# Mutations in a minibinder against a Myxococcia SCP2 domain-containing protein

A methionine on a helix of the target, an SCP2 domain-containing protein from Myxococcia, lies against isoleucine, phenylalanine and tyrosine side chains of a 63-residue minibinder. Further methionines nearby give the site a flexible, largely nonpolar surface.

Target sequence: MKSVAEFFEKFEKRAAENTDAATAPNAVYQFNITGDGGGEWNLDLKKGKTSEFVSTGTHGSPGATITVSAEDWLGMINGSLNPMQAFMSGKIKIEGDMTLAMSLQQVMNLAQD

Starting binder sequence: SLSDEEIIRKLENIPFSPDALREALEEYEKAGEISPRLRRIVERYRRVYRKMKAAEEEALRRQ

Here is the predicted structure of the unmutated complex.
Amino acid sequence: MKSVAEFFEKFEKRAAENTDAATAPNAVYQFNITGDGGGEWNLDLKKGKTSEFVSTGTHGSPGATITVSAEDWLGMINGSLNPMQAFMSGKIKIEGDMTLAMSLQQVMNLAQD
Amino acid sequence: SLSDEEIIRKLENIPFSPDALREALEEYEKAGEISPRLRRIVERYRRVYRKMKAAEEEALRRQ
């Protein structure tokens, strides 16, 4: 994975191929990615979704909001940064329902396989 | 049993899940002897574990 945008593009394709896995969280995630290559994305992973899982911009009512730098996000995707360590060191900020944040590994795994 | 450095390395590489964190913290208890430095590090992780469990319990109450 070379960019944050590439991750979200691949996620859209993979989610459309396996909507049951993609909508398991049954929630909306907001990602605020800082630094070079960052931006705002939201994932609508509510049960019943079959397309248009990824949108750019800020969602009005996410279940969880994740704030992290583009470098650290890609580090977690590529395996060079452990998510627990990133959380403990303040590299990831989690707002809203923390149980949705604990499901992030399943979200990340969709775009990697 | 694991040394302080091995316990710290294990904690630093835990998946972000309460089950993985609980397992790592239990391994620390098996190590027996605790340095003050290791105790402070473990306490930070134990607080995260409690926060994760509290979030899970709250989610179950919403069902």

Binding has not been measured, and every structure and outcome described here is a computational prediction.

That methionine is target Met84. In the starting design, it meets binder Ile14 and Phe16, in the loop after helix 1, and Tyr45 in helix 3. The rest of helix 3 runs past target Phe87, Met88, Met98 and Met102 and ends in a salt bridge to Asp97. Each trial is made from, and compared with, the best design so far, called the parent. Mutated residues always belong to the binder.

## Trial 1. Proline 18 to alanine

From what the model says, changing proline 18 to alanine likely enhances binding greatly. Pro18, at the start of helix 2, rests against target Met102, whereas Ala18 only grazes it. Binder Glu12 also loses its close fit with target Gln85. These reduced contacts do not explain the gain, though removing the proline ring may let the adjoining loop settle more favorably. The mutation is carried forward.

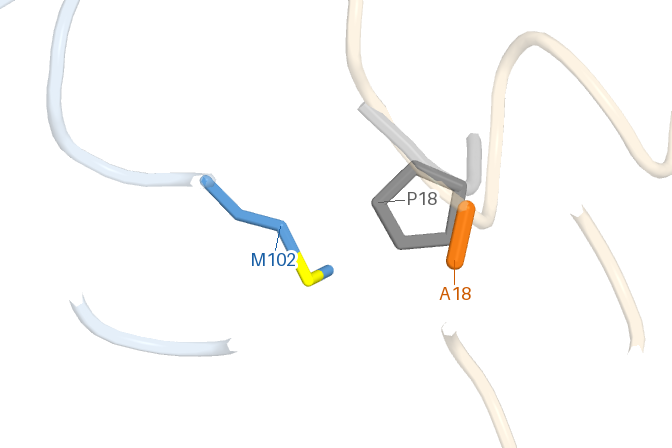
Proline 18 to alanine beside target Met102, with the old side chain in gray, the new one in orange and the target in blue. Each close-up shows one of several predicted models, with close polar atoms joined by dashes; a bond that most other predictions lack is treated as absent in the text.

## Trial 2. Glutamate 12 to leucine

For the glutamate 12 to leucine variant, the computed verdict is a severely impaired binder. Glu12, in helix 1, lightly brushes target Asn82 and Gln85; with leucine, the binder cannot be placed reliably on the target. A nonpolar side chain may suit these amide neighbors poorly, or the negative charge may help stabilize the binder itself. The parent is kept.

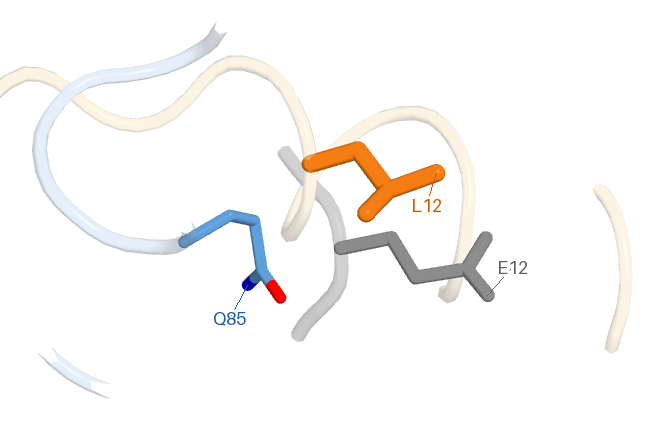
Glutamate 12 to leucine, shown with target Gln85.

## Trial 3. Glutamate 12 to proline

Introduced into the binder, glutamate 12 to proline gives a predicted affinity that is badly compromised. The parent's glancing contact with target Asn82 and Gln85 gives way to an uncertain complex. Like leucine, proline removes the charge, and it may also distort the end of helix 1 because it has no backbone amide hydrogen. Glu12 stays.

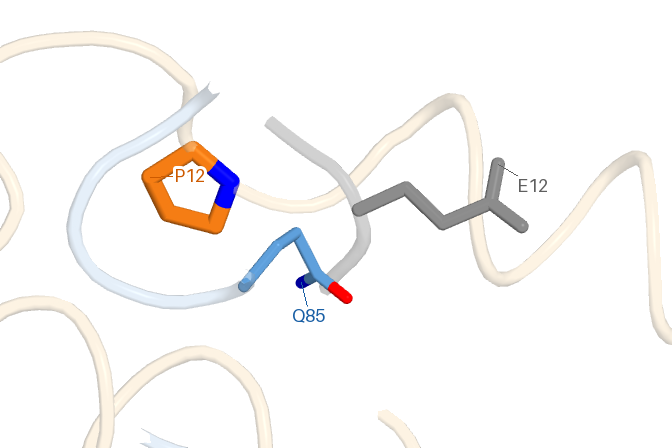
Glutamate 12 to proline near target Gln85, with the variant overlaid on the parent's pose.

## Trial 4. Arginine 44 to leucine

According to the model, arginine 44 to leucine likely diminishes binding sharply. In the parent, Arg44 of helix 3 lies against target Met88, while the variant has no dependable bound arrangement. Leucine is ordinarily a good partner for methionine, so the loss suggests that arginine's reach or charged tip matters here. The mutation is dropped.

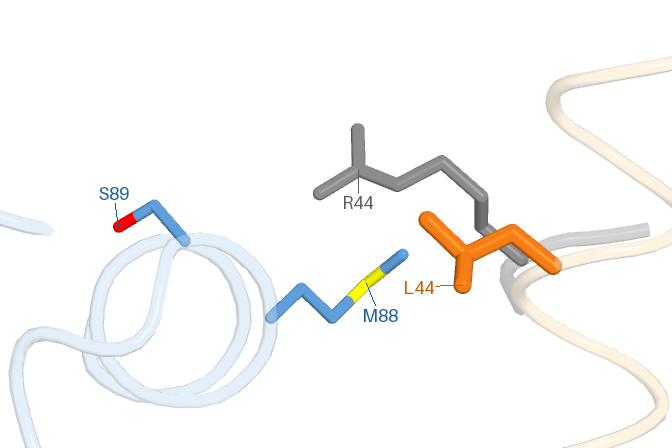
Arginine 44 to leucine, superposed on the parent's pose, with target Met88 and Ser89.

## Trial 5. Isoleucine 34 to arginine

The isoleucine 34 to arginine variant is predicted to be an improved binder. Neither side chain at this helix 2 position makes lasting contact with the target, although binder Glu56 now settles against target Thr99. The benefit is presumably indirect, perhaps because arginine is better suited to solvent or shifts how the helices sit together. This variant becomes the parent.

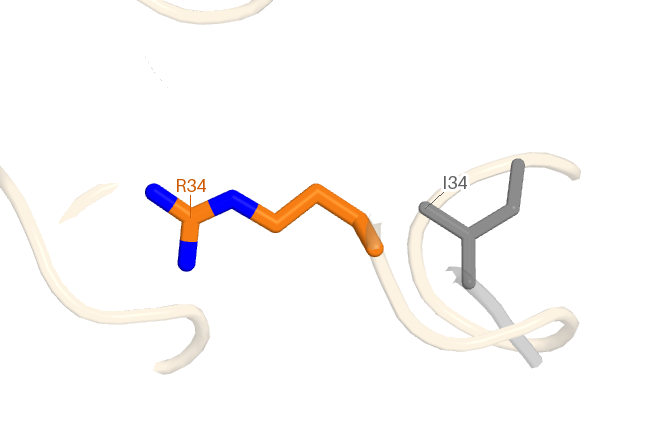
Isoleucine 34 to arginine, with no target residue near enough to be drawn.

## Trial 6. Tyrosine 45 to arginine, lysine 51 to leucine and glutamate 56 to leucine

Introduced together, tyrosine 45 to arginine, lysine 51 to leucine and glutamate 56 to leucine give a much lower modelled affinity. All lie in helix 3. In the parent, Tyr45 fits against target Met84 and Met88 and hydrogen bonds to Gln85, Lys51 meets target Met98, and Glu56 lies along target Thr99 and Met102. The variant's position is unresolved. Exchanging an aromatic ring for a charge among methionines is a plausible cause, but the mutations cannot be judged separately. None is retained.

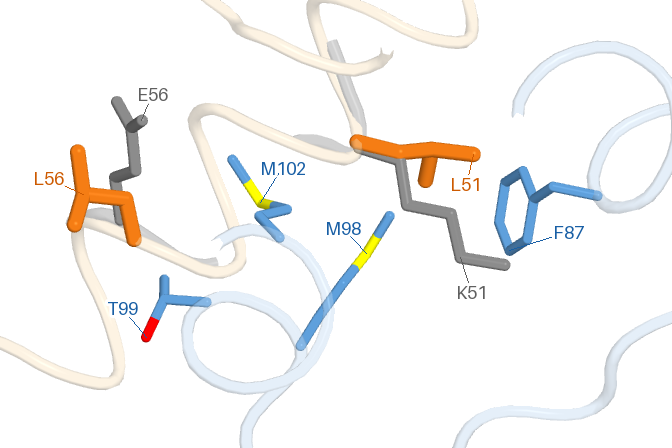
Glutamate 56 to leucine and lysine 51 to leucine, overlaid on the parent's pose, with target Phe87, Met98, Thr99 and Met102.

## Trial 7. Methionine 52 to tryptophan

The model indicates that methionine 52 to tryptophan likely weakens binding by a wide margin. Met52, in helix 3, nestles against target Met102, and no convincing complex emerges once it is replaced. Methionine can bend to fit its neighbors, whereas the broad, rigid indole may be unable to follow this surface. The parent stands.

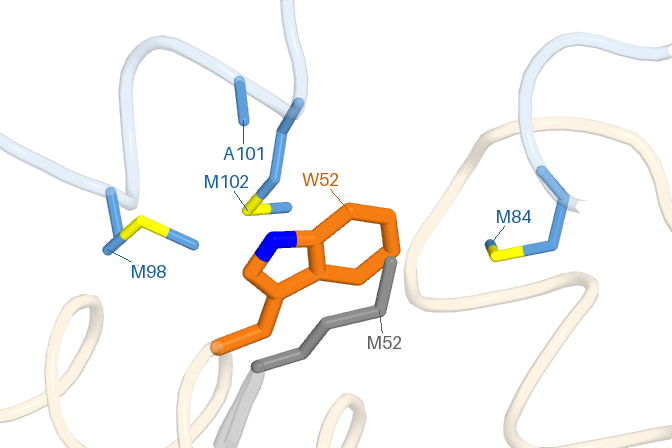
Methionine 52 to tryptophan among target Met84, Met98, Ala101 and Met102.

## Trial 8. Glutamate 12 to threonine

For glutamate 12 to threonine, the predicted verdict is a greatly impaired binder. Glu12 only skims target Asn82 and Gln85, yet the variant has no well-defined placement, so the contacts explain little. Threonine is polar, which argues that polarity alone is insufficient. Like leucine and proline, it lacks the carboxylate, and its branched shape may also disfavor helix 1. The mutation is set aside.

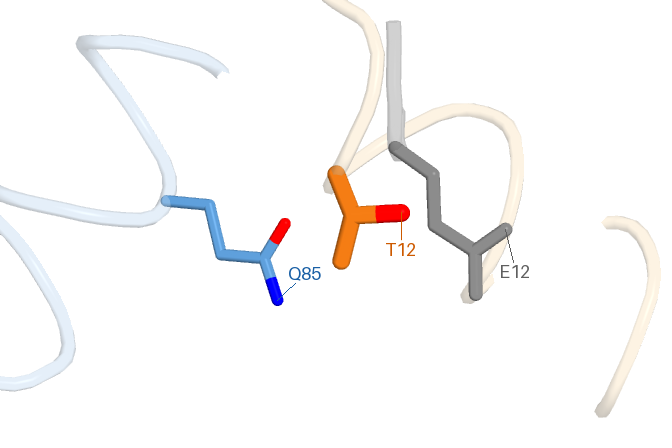
Glutamate 12 to threonine, shown with target Gln85.

## Trial 9. Isoleucine 14 to proline

Placed in the binder, isoleucine 14 to proline leaves the expected affinity severely compromised. In the parent's loop, Ile14 presses its side chain against target Met84 while its backbone hydrogen bonds to target Asn82. The variant cannot be positioned with confidence. Proline shortens the nonpolar reach and constrains the backbone, so it could disturb both interactions. Ile14 is kept.

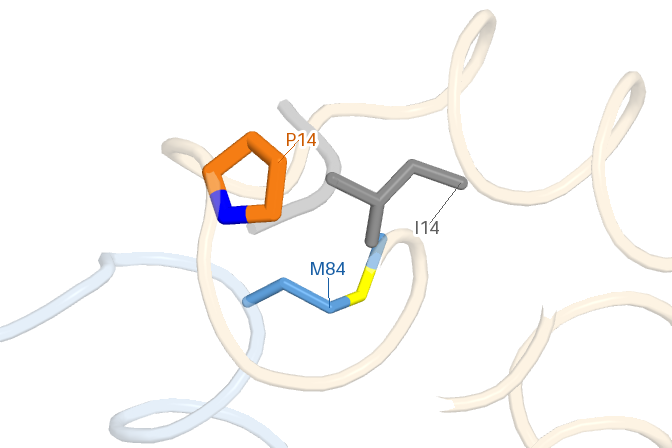
Isoleucine 14 to proline beside target Met84, superposed on the parent's pose.

## Trial 10. Tyrosine 45 to arginine, lysine 51 to arginine and arginine 62 to glutamate

By the model's account, combining tyrosine 45 to arginine, lysine 51 to arginine and arginine 62 to glutamate likely diminishes binding greatly. Along helix 3 of the parent, Tyr45 engages target Met84, Gln85 and Met88, Lys51 lies against target Met98, and Arg62 pairs with target Asp97. No reliable complex is found for the variant. The tyrosine ring is again lost, and Glu62 would bring a like charge toward the aspartate, but neither effect is isolated. The parent is unchanged.

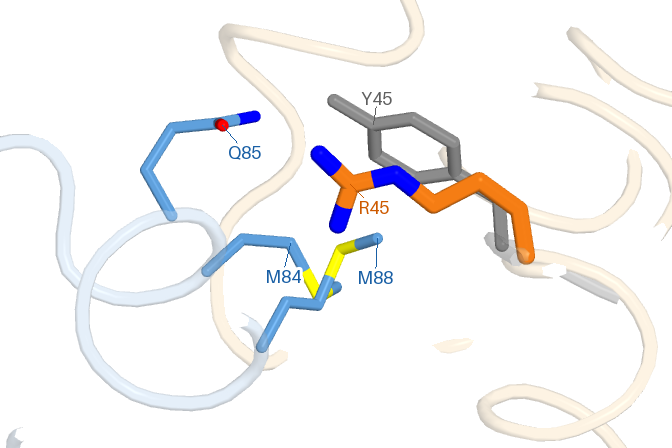
Tyrosine 45 to arginine, overlaid on the parent's pose, with target Met84, Gln85 and Met88.

## Trial 11. Alanine 55 to tryptophan

The alanine 55 to tryptophan variant is computed to be a far poorer binder. Ala55, in helix 3, sits directly against target Met98, whereas the variant's binding mode is uncertain. Where a methyl group already reaches the target, there is probably too little room for an indole. Alanine is retained.

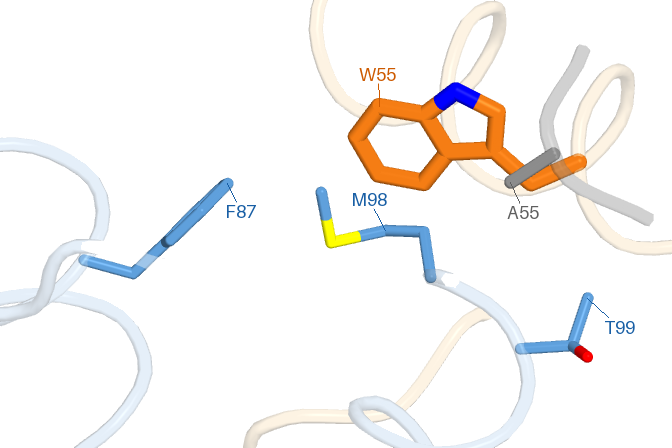
Alanine 55 to tryptophan with target Phe87, Met98 and Thr99.

## Trial 12. Glutamate 56 to phenylalanine

Introduced into the binder, glutamate 56 to phenylalanine gives a sharply reduced predicted affinity. Glu56 extends from helix 3 along target Thr99 and Met102; with phenylalanine, the model settles on no trustworthy arrangement. Glutamate may lay its methylene groups against the target while keeping its charge in water, which a rigid nonpolar ring cannot mimic. The mutation is not carried forward.

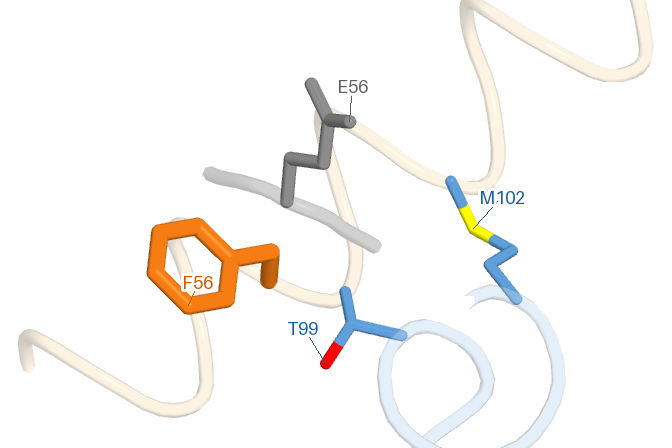
Glutamate 56 to phenylalanine, superposed on the parent's pose, with target Thr99 and Met102.

## Trial 13. Glutamate 12 to glutamine, arginine 44 to phenylalanine and tyrosine 45 to phenylalanine

From what the model says, glutamate 12 to glutamine, arginine 44 to phenylalanine and tyrosine 45 to phenylalanine together likely weaken binding severely. The variant's placement is too doubtful to assign contacts. It lacks the helix 1 charge near target Asn82 and Gln85, the helix 3 arginine against target Met88, and the tyrosine hydroxyl that presumably bonds to target Gln85. Any of these losses could matter, and keeping a ring at position 45 does not offset them. The parent is kept.

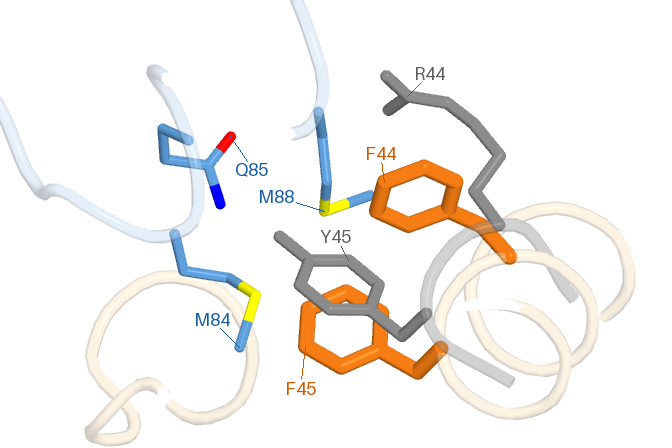
Tyrosine 45 to phenylalanine and arginine 44 to phenylalanine, overlaid on the parent's pose, with target Met84, Gln85 and Met88.

## Trial 14. Proline 15 to glycine, methionine 52 to valine and alanine 55 to tyrosine

For proline 15 to glycine with methionine 52 to valine and alanine 55 to tyrosine, the modelled verdict is a heavily impaired binder. In the parent, loop residue Pro15 grazes target Met84, while Met52 and Ala55 of helix 3 meet target Met102 and Met98, respectively. The variant yields no clear complex. Glycine may loosen the loop, valine may fall short, and tyrosine may crowd the interface, although their shares are unknown. All are discarded.

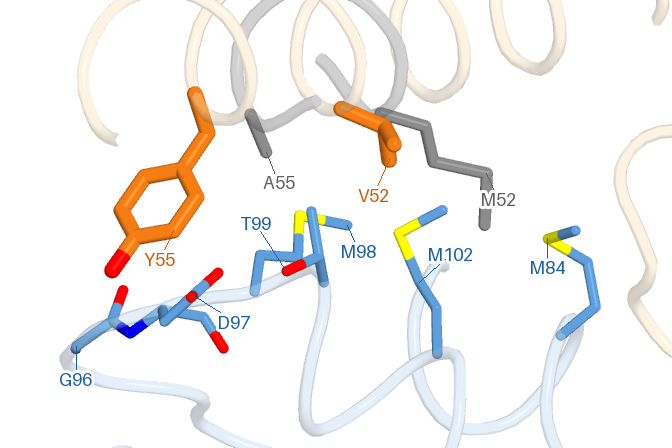
Methionine 52 to valine and alanine 55 to tyrosine, superposed on the parent's pose, with target Met84, Gly96, Asp97, Met98, Thr99 and Met102.

## Trial 15. Isoleucine 14 to valine, serine 17 to threonine and glycine 32 to alanine

Made together, isoleucine 14 to valine, serine 17 to threonine and glycine 32 to alanine give a lower computed affinity. In the loop, Val14 still touches target Met84 but lacks the backbone hydrogen bond to target Asn82, and Thr17 loses serine's faint contact with that methionine. Position 32, in helix 2, has no persistent target contact in either form.

Elsewhere, binder Glu12 gains a hydrogen bond between its backbone and that of target Gln85, Arg44 bonds to the backbone of target Met88, and Met52 reaches target Met98. However, Tyr45 loses its hydrogen bond to target Gln85, and Glu56 leaves target Thr99. The lost interactions may outweigh the new ones, though no single mutation can be blamed. The parent stands.

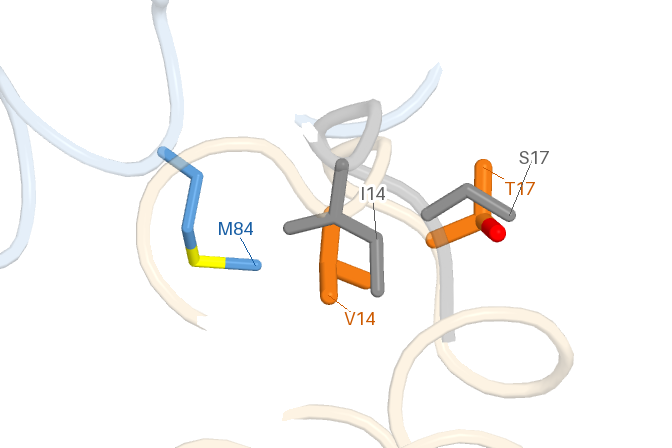
Isoleucine 14 to valine and serine 17 to threonine beside target Met84.

## Trial 16. Lysine 10 to arginine, glycine 32 to alanine and glutamate 58 to arginine

According to the model, lysine 10 to arginine, glycine 32 to alanine and glutamate 58 to arginine together likely enhance binding. These positions, in helices 1, 2 and 3 respectively, hold no stable contact with the target before or after, so contacts do not explain the result. Alanine favors helices more than glycine does, and the arginines may alter surface charge pairing. Ala32 also appears in the less favorable trial 15 variant, and credit belongs only to the combination. All are carried forward.

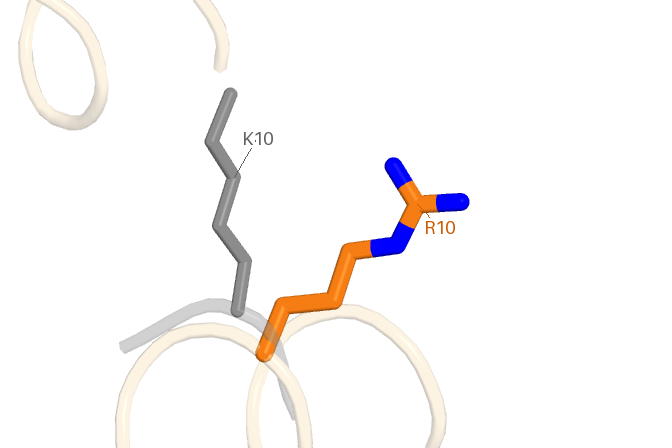
Lysine 10 to arginine, with no target residue close enough to appear.

## The best design

The trial 16 variant is the best of the series and is predicted to bind far better than the start. It carries proline 18 to alanine, isoleucine 34 to arginine, lysine 10 to arginine, glycine 32 to alanine and glutamate 58 to arginine.

Final binder sequence: SLSDEEIIRRLENIPFSADALREALEEYEKAAERSPRLRRIVERYRRVYRKMKAAEERALRRQ

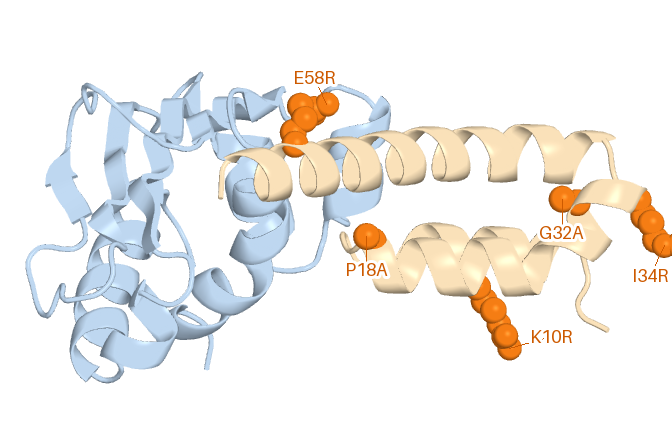
The whole final complex, with the target in pale blue, the binder in pale orange and side chains that differ from the start as orange spheres.

## What the predictions favor against this target

The predictions favor nonpolar cover for the target's methionines, bordered by polar anchors. In the binder's loop, Ile14 covers target Met84 and bonds through its backbone to Asn82, while the aromatic Phe16 spans target Met84, Phe87, Ile94 and Met102. Binder Leu21 joins them at Met84.

Along helix 3, the favored residues are a long arginine at 44 against target Met88, a tyrosine at 45 for target Met84, Met88 and Gln85, and a compact valine at 48 against target Phe87 and Met88. Farther on come a flexible methionine at 52 for target Met98 and Met102, a small alanine at 55 against target Met98, a glutamate at 56 along target Thr99 and Met102, and a positive charge at 62 opposite target Asp97. Binder Phe16, Leu21 and Val48 are never varied, and Tyr45 and Arg62 change only in combinations, so their roles rest largely on modelled contacts.

The predictions disfavor large aromatics at binder positions 52, 55 and 56, leucine at 44, proline at 14, and every tested replacement of Glu12, despite its marginal contact. They favor preserving the central interface and adjusting its surroundings, with alanine at 18, arginine at 34, and Arg10, Ala32 and Arg58 as a set.